Client: The target is a NIPSNAP domain-containing protein from Sphingobium.

Target sequence: MNEIPIAGRATQLKRYWIAPDRWDDYMRVWERIALIRRRCGFDIPFAYADRENSIFTWAISHDNFAEGAARYYADPERKTVSRTDYDPATGAYSIDASRSEGQAVEDYIVKAEIDFVTPVAVP

Starting nanobody, numbered sequentially: QVQLVESGGGLVQPRGSLRLSCAASGFTSTILNMSWYRQAPGKEREMVSTIDLIIGTTNYSDSVKGRFTISRDNAKNTVYLHMNSLKPEDTAVYYCNAVDFFGSPWGQGTQVTVSS

Folding the sequences together gives this model.
Amino acid sequence: MNEIPIAGRATQLKRYWIAPDRWDDYMRVWERIALIRRRCGFDIPFAYADRENSIFTWAISHDNFAEGAARYYADPERKTVSRTDYDPATGAYSIDASRSEGQAVEDYIVKAEIDFVTPVAVP
Amino acid sequence: QVQLVESGGGLVQPRGSLRLSCAASGFTSTILNMSWYRQAPGKEREMVSTIDLIIGTTNYSDSVKGRFTISRDNAKNTVYLHMNSLKPEDTAVYYCNAVDFFGSPWGQGTQVTVSS
């Protein structure tokens, strides 16, 4: 049996270390990414800036994360802001090094941590 | 430094089995997927199997479907290729590939030879 994708509502936590002198460039591109995520059915529960340490922490949530991801990676505007592609038929990510030089969000990120997390109710 | 180390290759008889391993180290960012490719003499490198480490989807080329299984350890730093019902056509150097935001490095490869 193939491994089961994330089922039900899922939340993905993202922590990006941003090149310190490129924060404004990152934010400009991220704002476009955020809009694309939302039109693909993702919620963005939070986004926090730690300007002193140049860290950006945010999350995305979707009721069907795999379906939302497929919509996101198929969106043609996303190709203007990212070099990362995903083919849901093969399950493969790829990096198109020729795309969006100087405009790709990956150019402003020096380290990325991405994890699925379980929200905890806050009293 | 980023490294991918394949192991488990060797000489095996037809209809035999092998398990290949690929251990990833030195990645400071989350790995998005890991894959096995192979290259037989005189042929282009071809995809064998891929596992998406974010969503969890696995995929296989038609030539290995039903015979090979890709899996991962709980820490998502090592992937395996379980090869069953091996055929002479499976003879190749098998390469591991991993993708993160910054690149898609390759391992050095491990030789699989299915004897005649």

Consultant: Every structure and binding outcome here is predicted, not measured.

Client: The first step changes binder Leu32 to Gly and Phe101 to Tyr. Leu32 touches target Tyr93, and Phe101 meets target Tyr16, Glu106, Ile109, Ala112 and Ile114. Keep or toss?

Consultant: Toss; predicted binding worsens greatly. No reliable pose emerges. Glycine removes a greasy side chain and tyrosine brings a hydroxyl to a largely nonpolar patch, so either could be responsible.

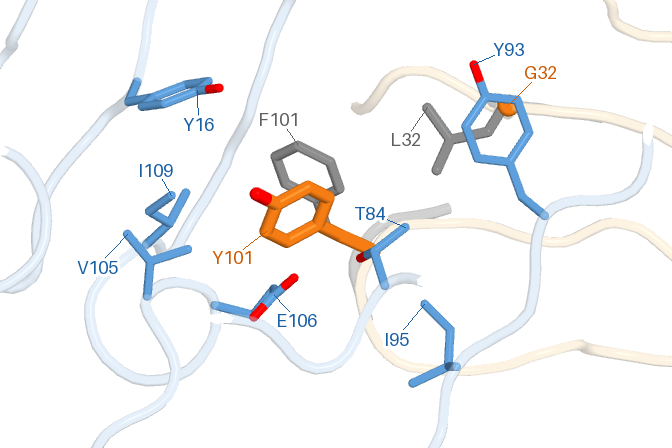
Phe101 to Tyr and Leu32 to Gly near target Tyr16, Tyr93 and Ile109, with old side chains gray, new ones orange and target residues blue. Throughout, dashed lines are the polar contacts of just the one model drawn; only those that persist from model to model count as bonds in the text.

Client: Suppose I change binder Ser29 to Ile and Thr58 to Arg. Ser29 hydrogen-bonds to target Ala112's backbone, and Thr58 grazes target Asn2. What happens?

Consultant: Predicted binding decreases sharply, with no dependable placement. Isoleucine lacks serine's hydrogen-bonding hydroxyl, which may matter, though the arginine could contribute.

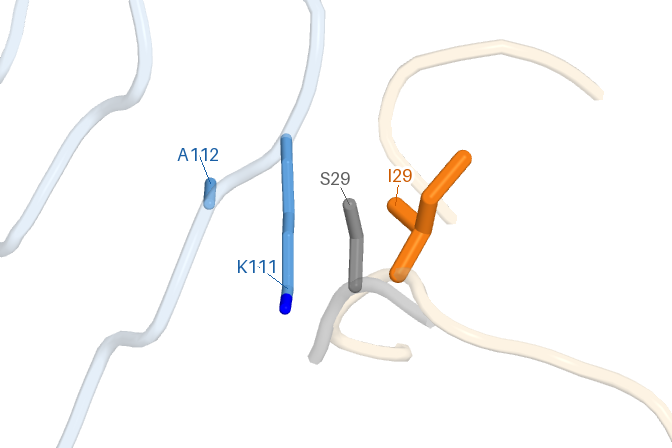
Ser29 to Ile beside target Lys111 and Ala112.

Client: Binder Thr50 touches target Ala92, Ile55 touches target Ala66, and Phe102 covers target Ile109, Val110 and Lys111. Does changing Thr50 to Ser, Ile55 to Tyr and Phe102 to Trp sacrifice strength?

Consultant: Yes, much predicted strength is sacrificed. The pose becomes uncertain. The larger rings may not fit, but the mutations can't be separated.

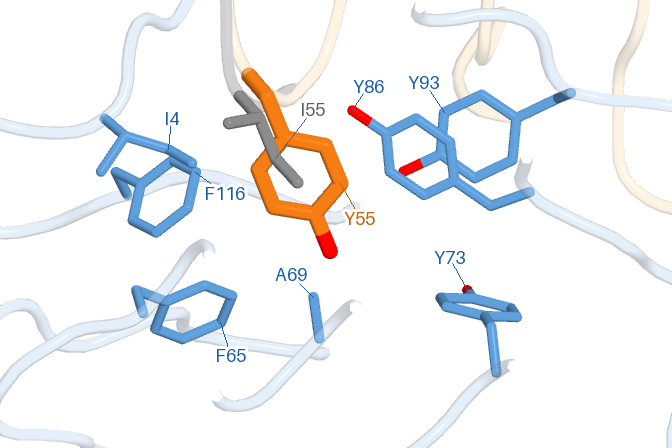
Ile55 to Tyr among target Ala69, Tyr73 and Tyr86.

Client: Take binder Thr30 to Asn, Ile55 to Val and Val99 to Ala. Thr30 hydrogen-bonds to the target backbone at Ala112 and Ile114, Ile55 meets target Ala66, and Val99 touches target Tyr93 and Ile95. Is this a poorer binder?

Consultant: Yes, far poorer by prediction, and it has no convincing pose. Each mutation trims nonpolar surface, which may leave too little packing.

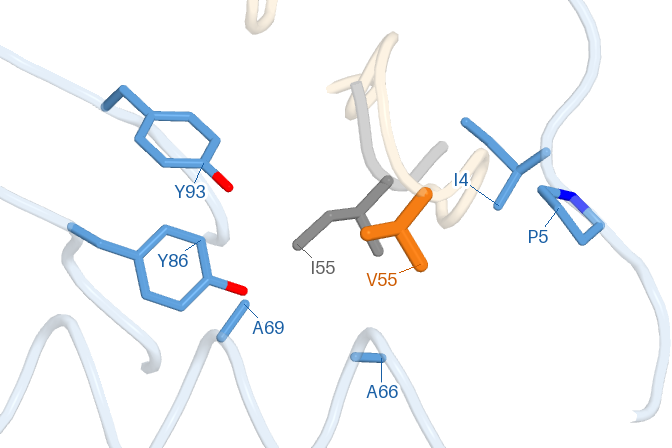
Ile55 to Val near target Ala66, Ala69 and Tyr86.

Client: Binder Ile54 lies against target Tyr93 and Phe116, while Thr57 skims target Tyr86. Does Ile54 to Ser with Thr57 to Ile outperform the starting design?

Consultant: Yes, it is predicted to outperform, and becomes the best design so far. Ser54 touches target Tyr73 and hydrogen-bonds to Tyr93, while Ile57 rests on target Tyr86. The new bond and added packing plausibly outweigh lost contacts with target Ala92.

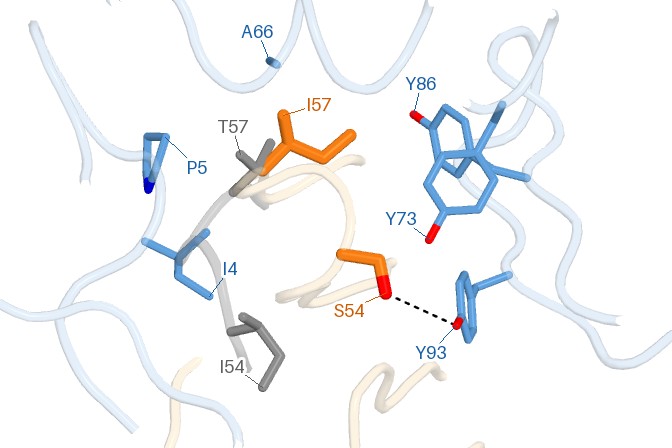
Ile54 to Ser and Thr57 to Ile near target Tyr73, Tyr86 and Tyr93.

Client: Next come binder Asn33 to Lys and Asp52 to Glu. Asn33 touches target Tyr93, and Asp52 brushes target Ile4 and Tyr93. Keep or toss?

Consultant: Toss; modelled binding is far worse, without a trustworthy pose. Both side chains lengthen, perhaps crowding target Tyr93 with charged groups.

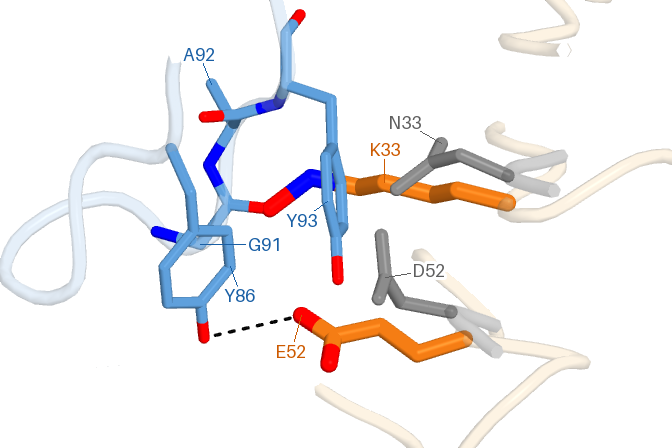
Asn33 to Lys and Asp52 to Glu near target Tyr86, Gly91 and Tyr93.

Client: What happens if I change binder Leu53 to Phe? The leucine touches target Ile4 and Phe116, and its backbone hydrogen-bonds to target Gln12.

Consultant: Predicted binding drops steeply. Phe53 holds no consistent contact, and binder Leu32 loses target Ile114. The ring may sit poorly in this version of the loop, though the contacts don't show why.

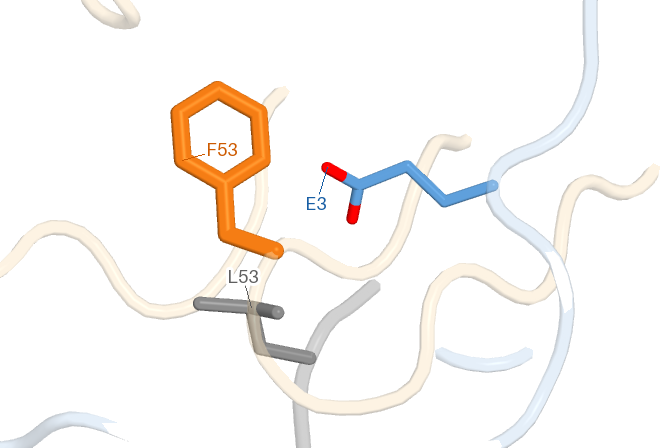
Leu53 to Phe with target Glu3.

Client: Binder Val99 sits against target Tyr93 and Ile95. Does Val99 to Tyr sacrifice strength?

Consultant: No, predicted strength improves, making this the best design so far. Tyr99 keeps target Tyr93 and reaches Thr84. Binder Asp52 gains a hydrogen bond to target Tyr93, and framework Tyr37 gains one to target Thr90's backbone. The ring may help seat the surrounding surface.

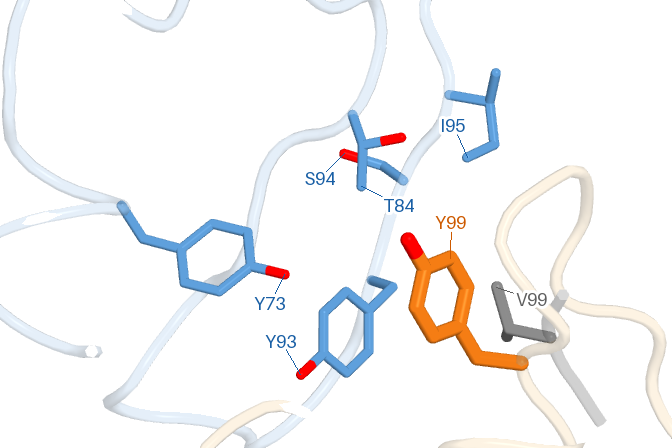
Val99 to Tyr near target Thr84, Tyr93 and Ile95.

Client: Consider binder Ser29 to Trp, Leu32 to Met and Ser104 to Trp. The serines hydrogen-bond to the target backbone at Ala112 and Tyr93 respectively, and Leu32 touches target Ile114. Is this variant poorer?

Consultant: Yes, it is predicted to be much poorer. Trp29 touches target Ile109 and Ala112, Met32 keeps Ile114, and Trp104 meets Tyr93. Both serine hydrogen bonds vanish, and the added bulk apparently fails to compensate.

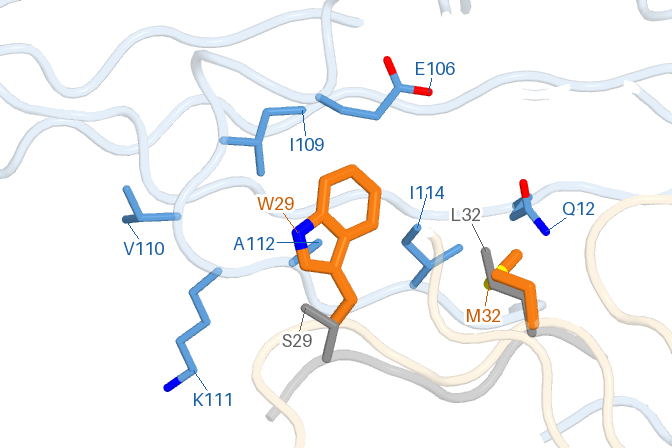
Ser29 to Trp and Leu32 to Met near target Ile109, Ala112 and Ile114.

Client: Binder Leu53 touches target Ile4 and bonds to Gln12, Thr58 grazes target Ile4, and Gly103 grazes target Ile95. Does Leu53 to Lys with Thr58 to Ile and Gly103 to Lys outperform the best design so far?

Consultant: Yes, it outperforms in the prediction, and all three carry forward. Lys53 keeps those contacts and adds a salt bridge to target Asp115. Ile58 lies against target Ile4 and Pro5, while Lys103 stays peripheral. Binder Gly56 also gains a backbone hydrogen bond with target Ile6. Charge pairing and nonpolar packing could both help.

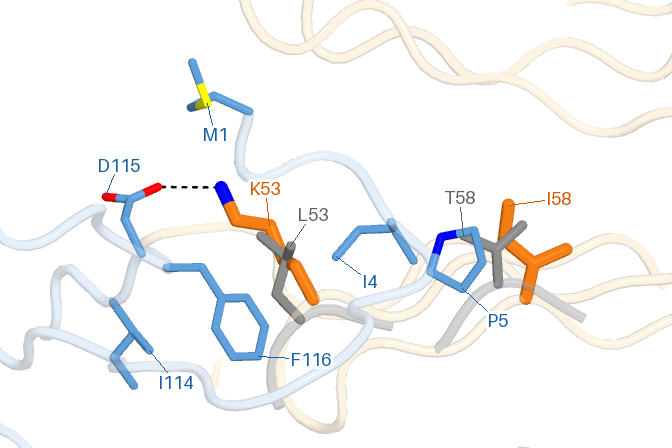
Leu53 to Lys and Thr58 to Ile near target Ile4, Pro5 and Asp115.

Client: Now binder Thr30 to Ser, Ser54 to Arg and Ile57 to Val. Thr30 bonds to the backbone of target Ala112 and Ile114, Ser54's backbone bonds to target Gln12, and Ile57 only skims target Ile4, Pro5, Ala66 and Tyr86. Keep or toss?

Consultant: Either; predicted binding is about the same, so the best design so far stands. Ser30 and Val57 preserve the old contacts. Arg54 adds a hydrogen bond to target Tyr73 but approaches the positive target residues Lys14 and Arg37, so attraction and repulsion may cancel.

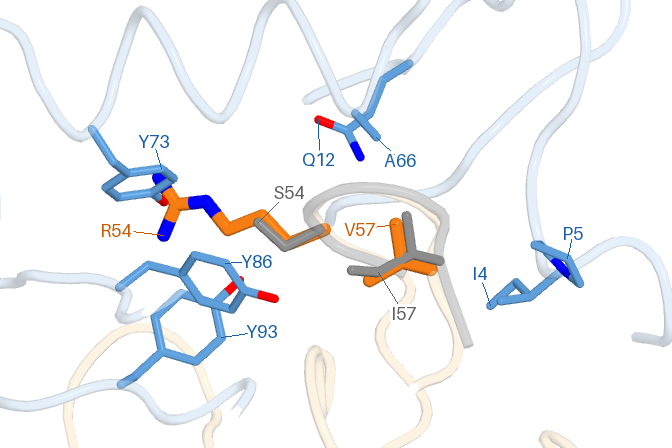
Ser54 to Arg and Ile57 to Val near target Gln12, Tyr73 and Tyr86.

Client: Suppose I change binder Asn33 to Gln and Lys53 to Tyr. Asn33 bonds to target Gly91's backbone and touches Tyr93, and Lys53 pairs with target Asp115. What happens?

Consultant: Predicted binding stays put, and neither is carried forward. Gln33 keeps both contacts. Tyr53 loses the salt bridge but touches target Met1 and Ile4, and its backbone still bonds to Gln12. So the charge pair seems replaceable, and a ring can fit here in this setting.

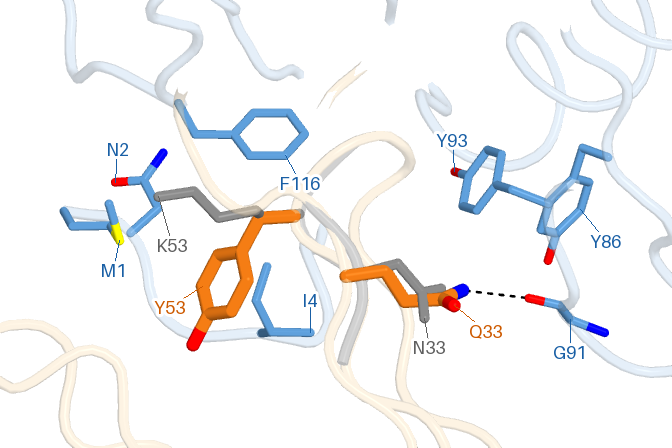
Lys53 to Tyr and Asn33 to Gln near target Met1, Ile4, Gly91 and Tyr93.

Client: Binder Ile55 nestles among target Ala66, Ala69, Tyr73 and Tyr86. Phe101 and Phe102 together cover target Tyr16, Glu106, Ile109 through Ala112, and Ile114. Does changing Ile55 to Leu, Phe101 to Tyr and Phe102 to Ile sacrifice strength?

Consultant: Yes, the predicted loss is large. Leu55 lets go of target Ala66, Tyr101 retains only Ile109, and Ile102 makes just glancing contact. These patches seem sensitive to shape, though no single mutation can be blamed.

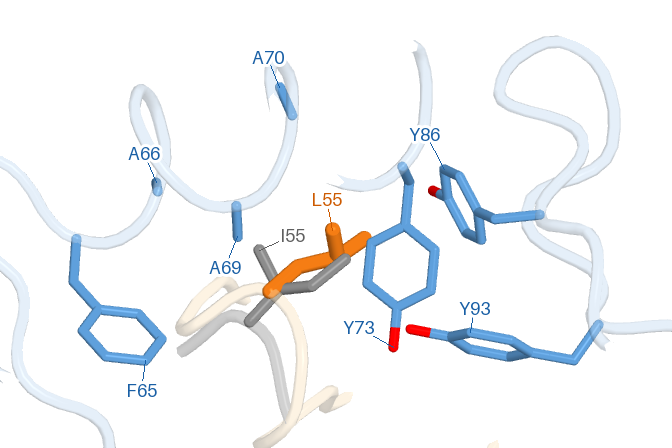
Ile55 to Leu among target Ala66, Ala69, Tyr73 and Tyr86.

Client: Take binder Asp52, Ile55 and Gly56 each to Met. Asp52 hydrogen-bonds to target Tyr93, Ile55 occupies the target patch around Ala69, and Gly56 pairs backbones with target Ile6. Is this a poorer binder?

Consultant: Yes, far poorer as modelled. The nanobody shifts, Met52 lands on target Asp107, and Met55 and Met56 find no stable partner. Losing a polar anchor while enlarging the glycine may unseat CDR2.

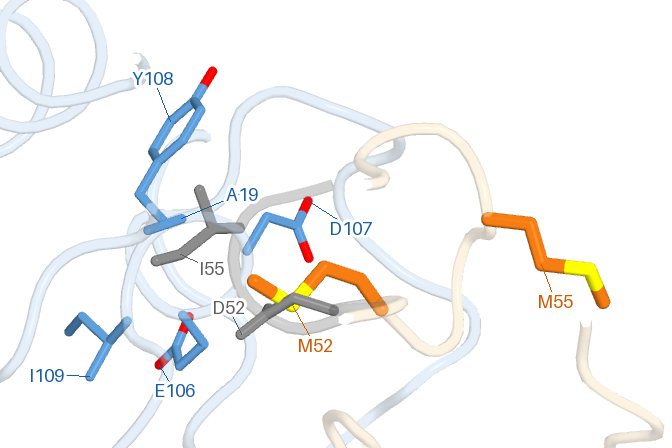
Ile55 to Met and Asp52 to Met with target Glu106, Asp107 and Tyr108.

Client: Binder Leu32 touches target Ile114, Ser54's backbone bonds to target Gln12, and Phe102 spans target Ile109 through Lys111. Does Leu32 to Val with Ser54 to Gly and Phe102 to Met outperform the best design so far?

Consultant: No, it is predicted to underperform. Val32 and Gly54 keep their contacts, but Met102 holds only target Ile109, and binder Phe101 loses target Tyr16 and Glu106. Looser CDR3 packing is a likely cause.

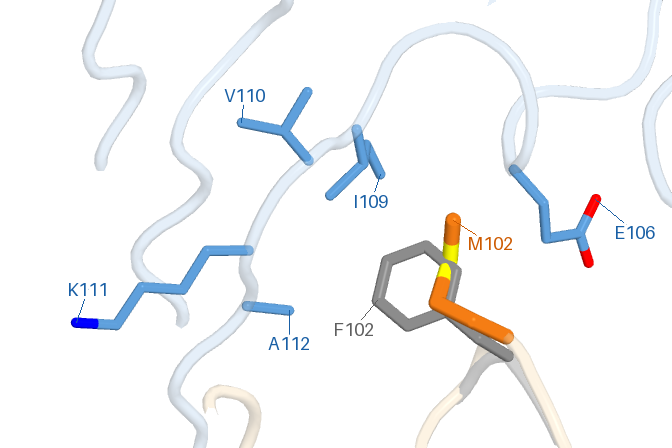
Phe102 to Met beside target Ile109, Val110 and Lys111.

Client: Binder Tyr99 now touches target Thr84, Tyr93 and Ile95. Tyr99 to Val: keep or toss?

Consultant: Either; predicted binding is essentially unaffected, so Tyr99 stays. Val99 keeps target Tyr93 and Ile95. Binder Asp52 loses its bond to target Tyr93, while binder Leu32 regains contact there. Tyrosine's earlier advantage apparently depends on the rest of the design.

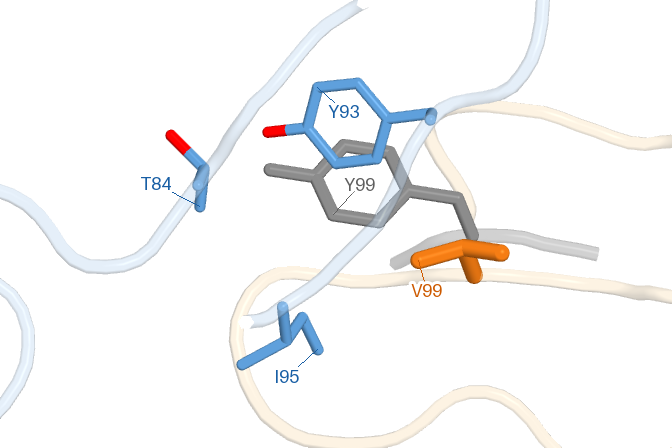
Tyr99 to Val near target Thr84, Tyr93 and Ile95.

Client: What happens if I change binder Leu32, which rests on target Ile114, to Lys?

Consultant: Predicted binding decreases. Lys32 still reaches target Ile114, but binder Phe101 loses target Tyr16 and Ile114. A flexible, charged side chain may support that neighboring packing less well.

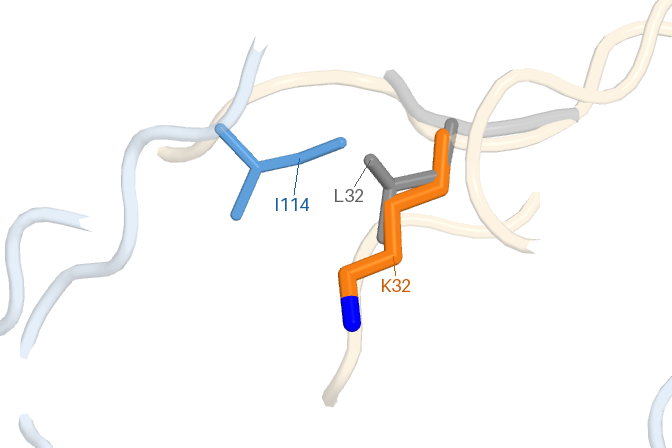
Leu32 to Lys beside target Ile114.

Client: Starting again from binder Leu32 against target Ile114, does Leu32 to Val alone sacrifice strength?

Consultant: Yes, predicted strength falls. Val32 has no lasting target contact, and binder Phe101 loses target Tyr16, Glu106 and Ile109. Leucine's reach seems to help position Phe101, so valine could also account for the loss when it came with Gly54 and Met102.

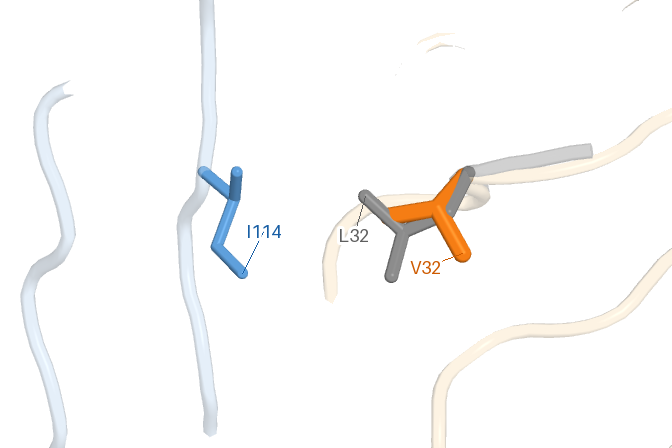
Leu32 to Val beside target Ile114.

Client: Which design is best overall?

Consultant: The one carrying Leu53 to Lys, Ile54 to Ser, Thr57 to Ile, Thr58 to Ile, Val99 to Tyr and Gly103 to Lys. Its predicted binding is far better than the starting design's, and its interface is confidently modelled.

Its sequence: QVQLVESGGGLVQPRGSLRLSCAASGFTSTILNMSWYRQAPGKEREMVSTIDKSIGIINYSDSVKGRFTISRDNAKNTVYLHMNSLKPEDTAVYYCNAYDFFKSPWGQGTQVTVSS

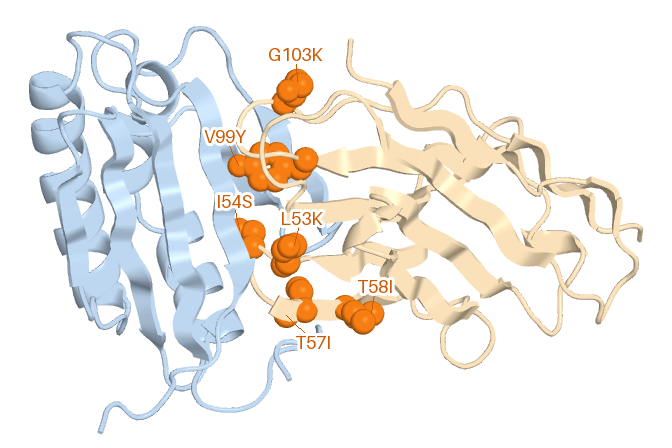
The whole final complex, with the target pale blue, the binder pale orange and side chains that differ from the start as orange spheres.

Client: What does this target want from a binder?

Consultant: The predictions favor nonpolar packing held in place by backbone hydrogen bonds. In CDR1, that means small hydroxyl-bearing residues at 29 and 30 along target Ala112 through Ile114, Leu32 against target Ile114, and Asn or Gln at 33 by target Gly91. In CDR3, they favor phenylalanines at 101 and 102 over the target's Tyr16 and Ile109 region, with Tyr or Val at 99 against target Tyr93 and Ile95.

In CDR2, they favor Asp52 bonding to target Tyr93, Ile55 among target Ala66, Ala69, Tyr73 and Tyr86, Gly56 beside target Ile6, and Ile58 on target Ile4 and Pro5. Positions 53 and 54 bond to target Gln12 through their backbones and allow some variety: Lys or Tyr at 53, Ser or Arg at 54.

They disfavor shortening or charging position 32, and Phe53 fares badly in the one setting tried. Bulk at 29 and replacements at 52, 55, 56, 101 or 102 also look risky, although that evidence comes only from combined mutations.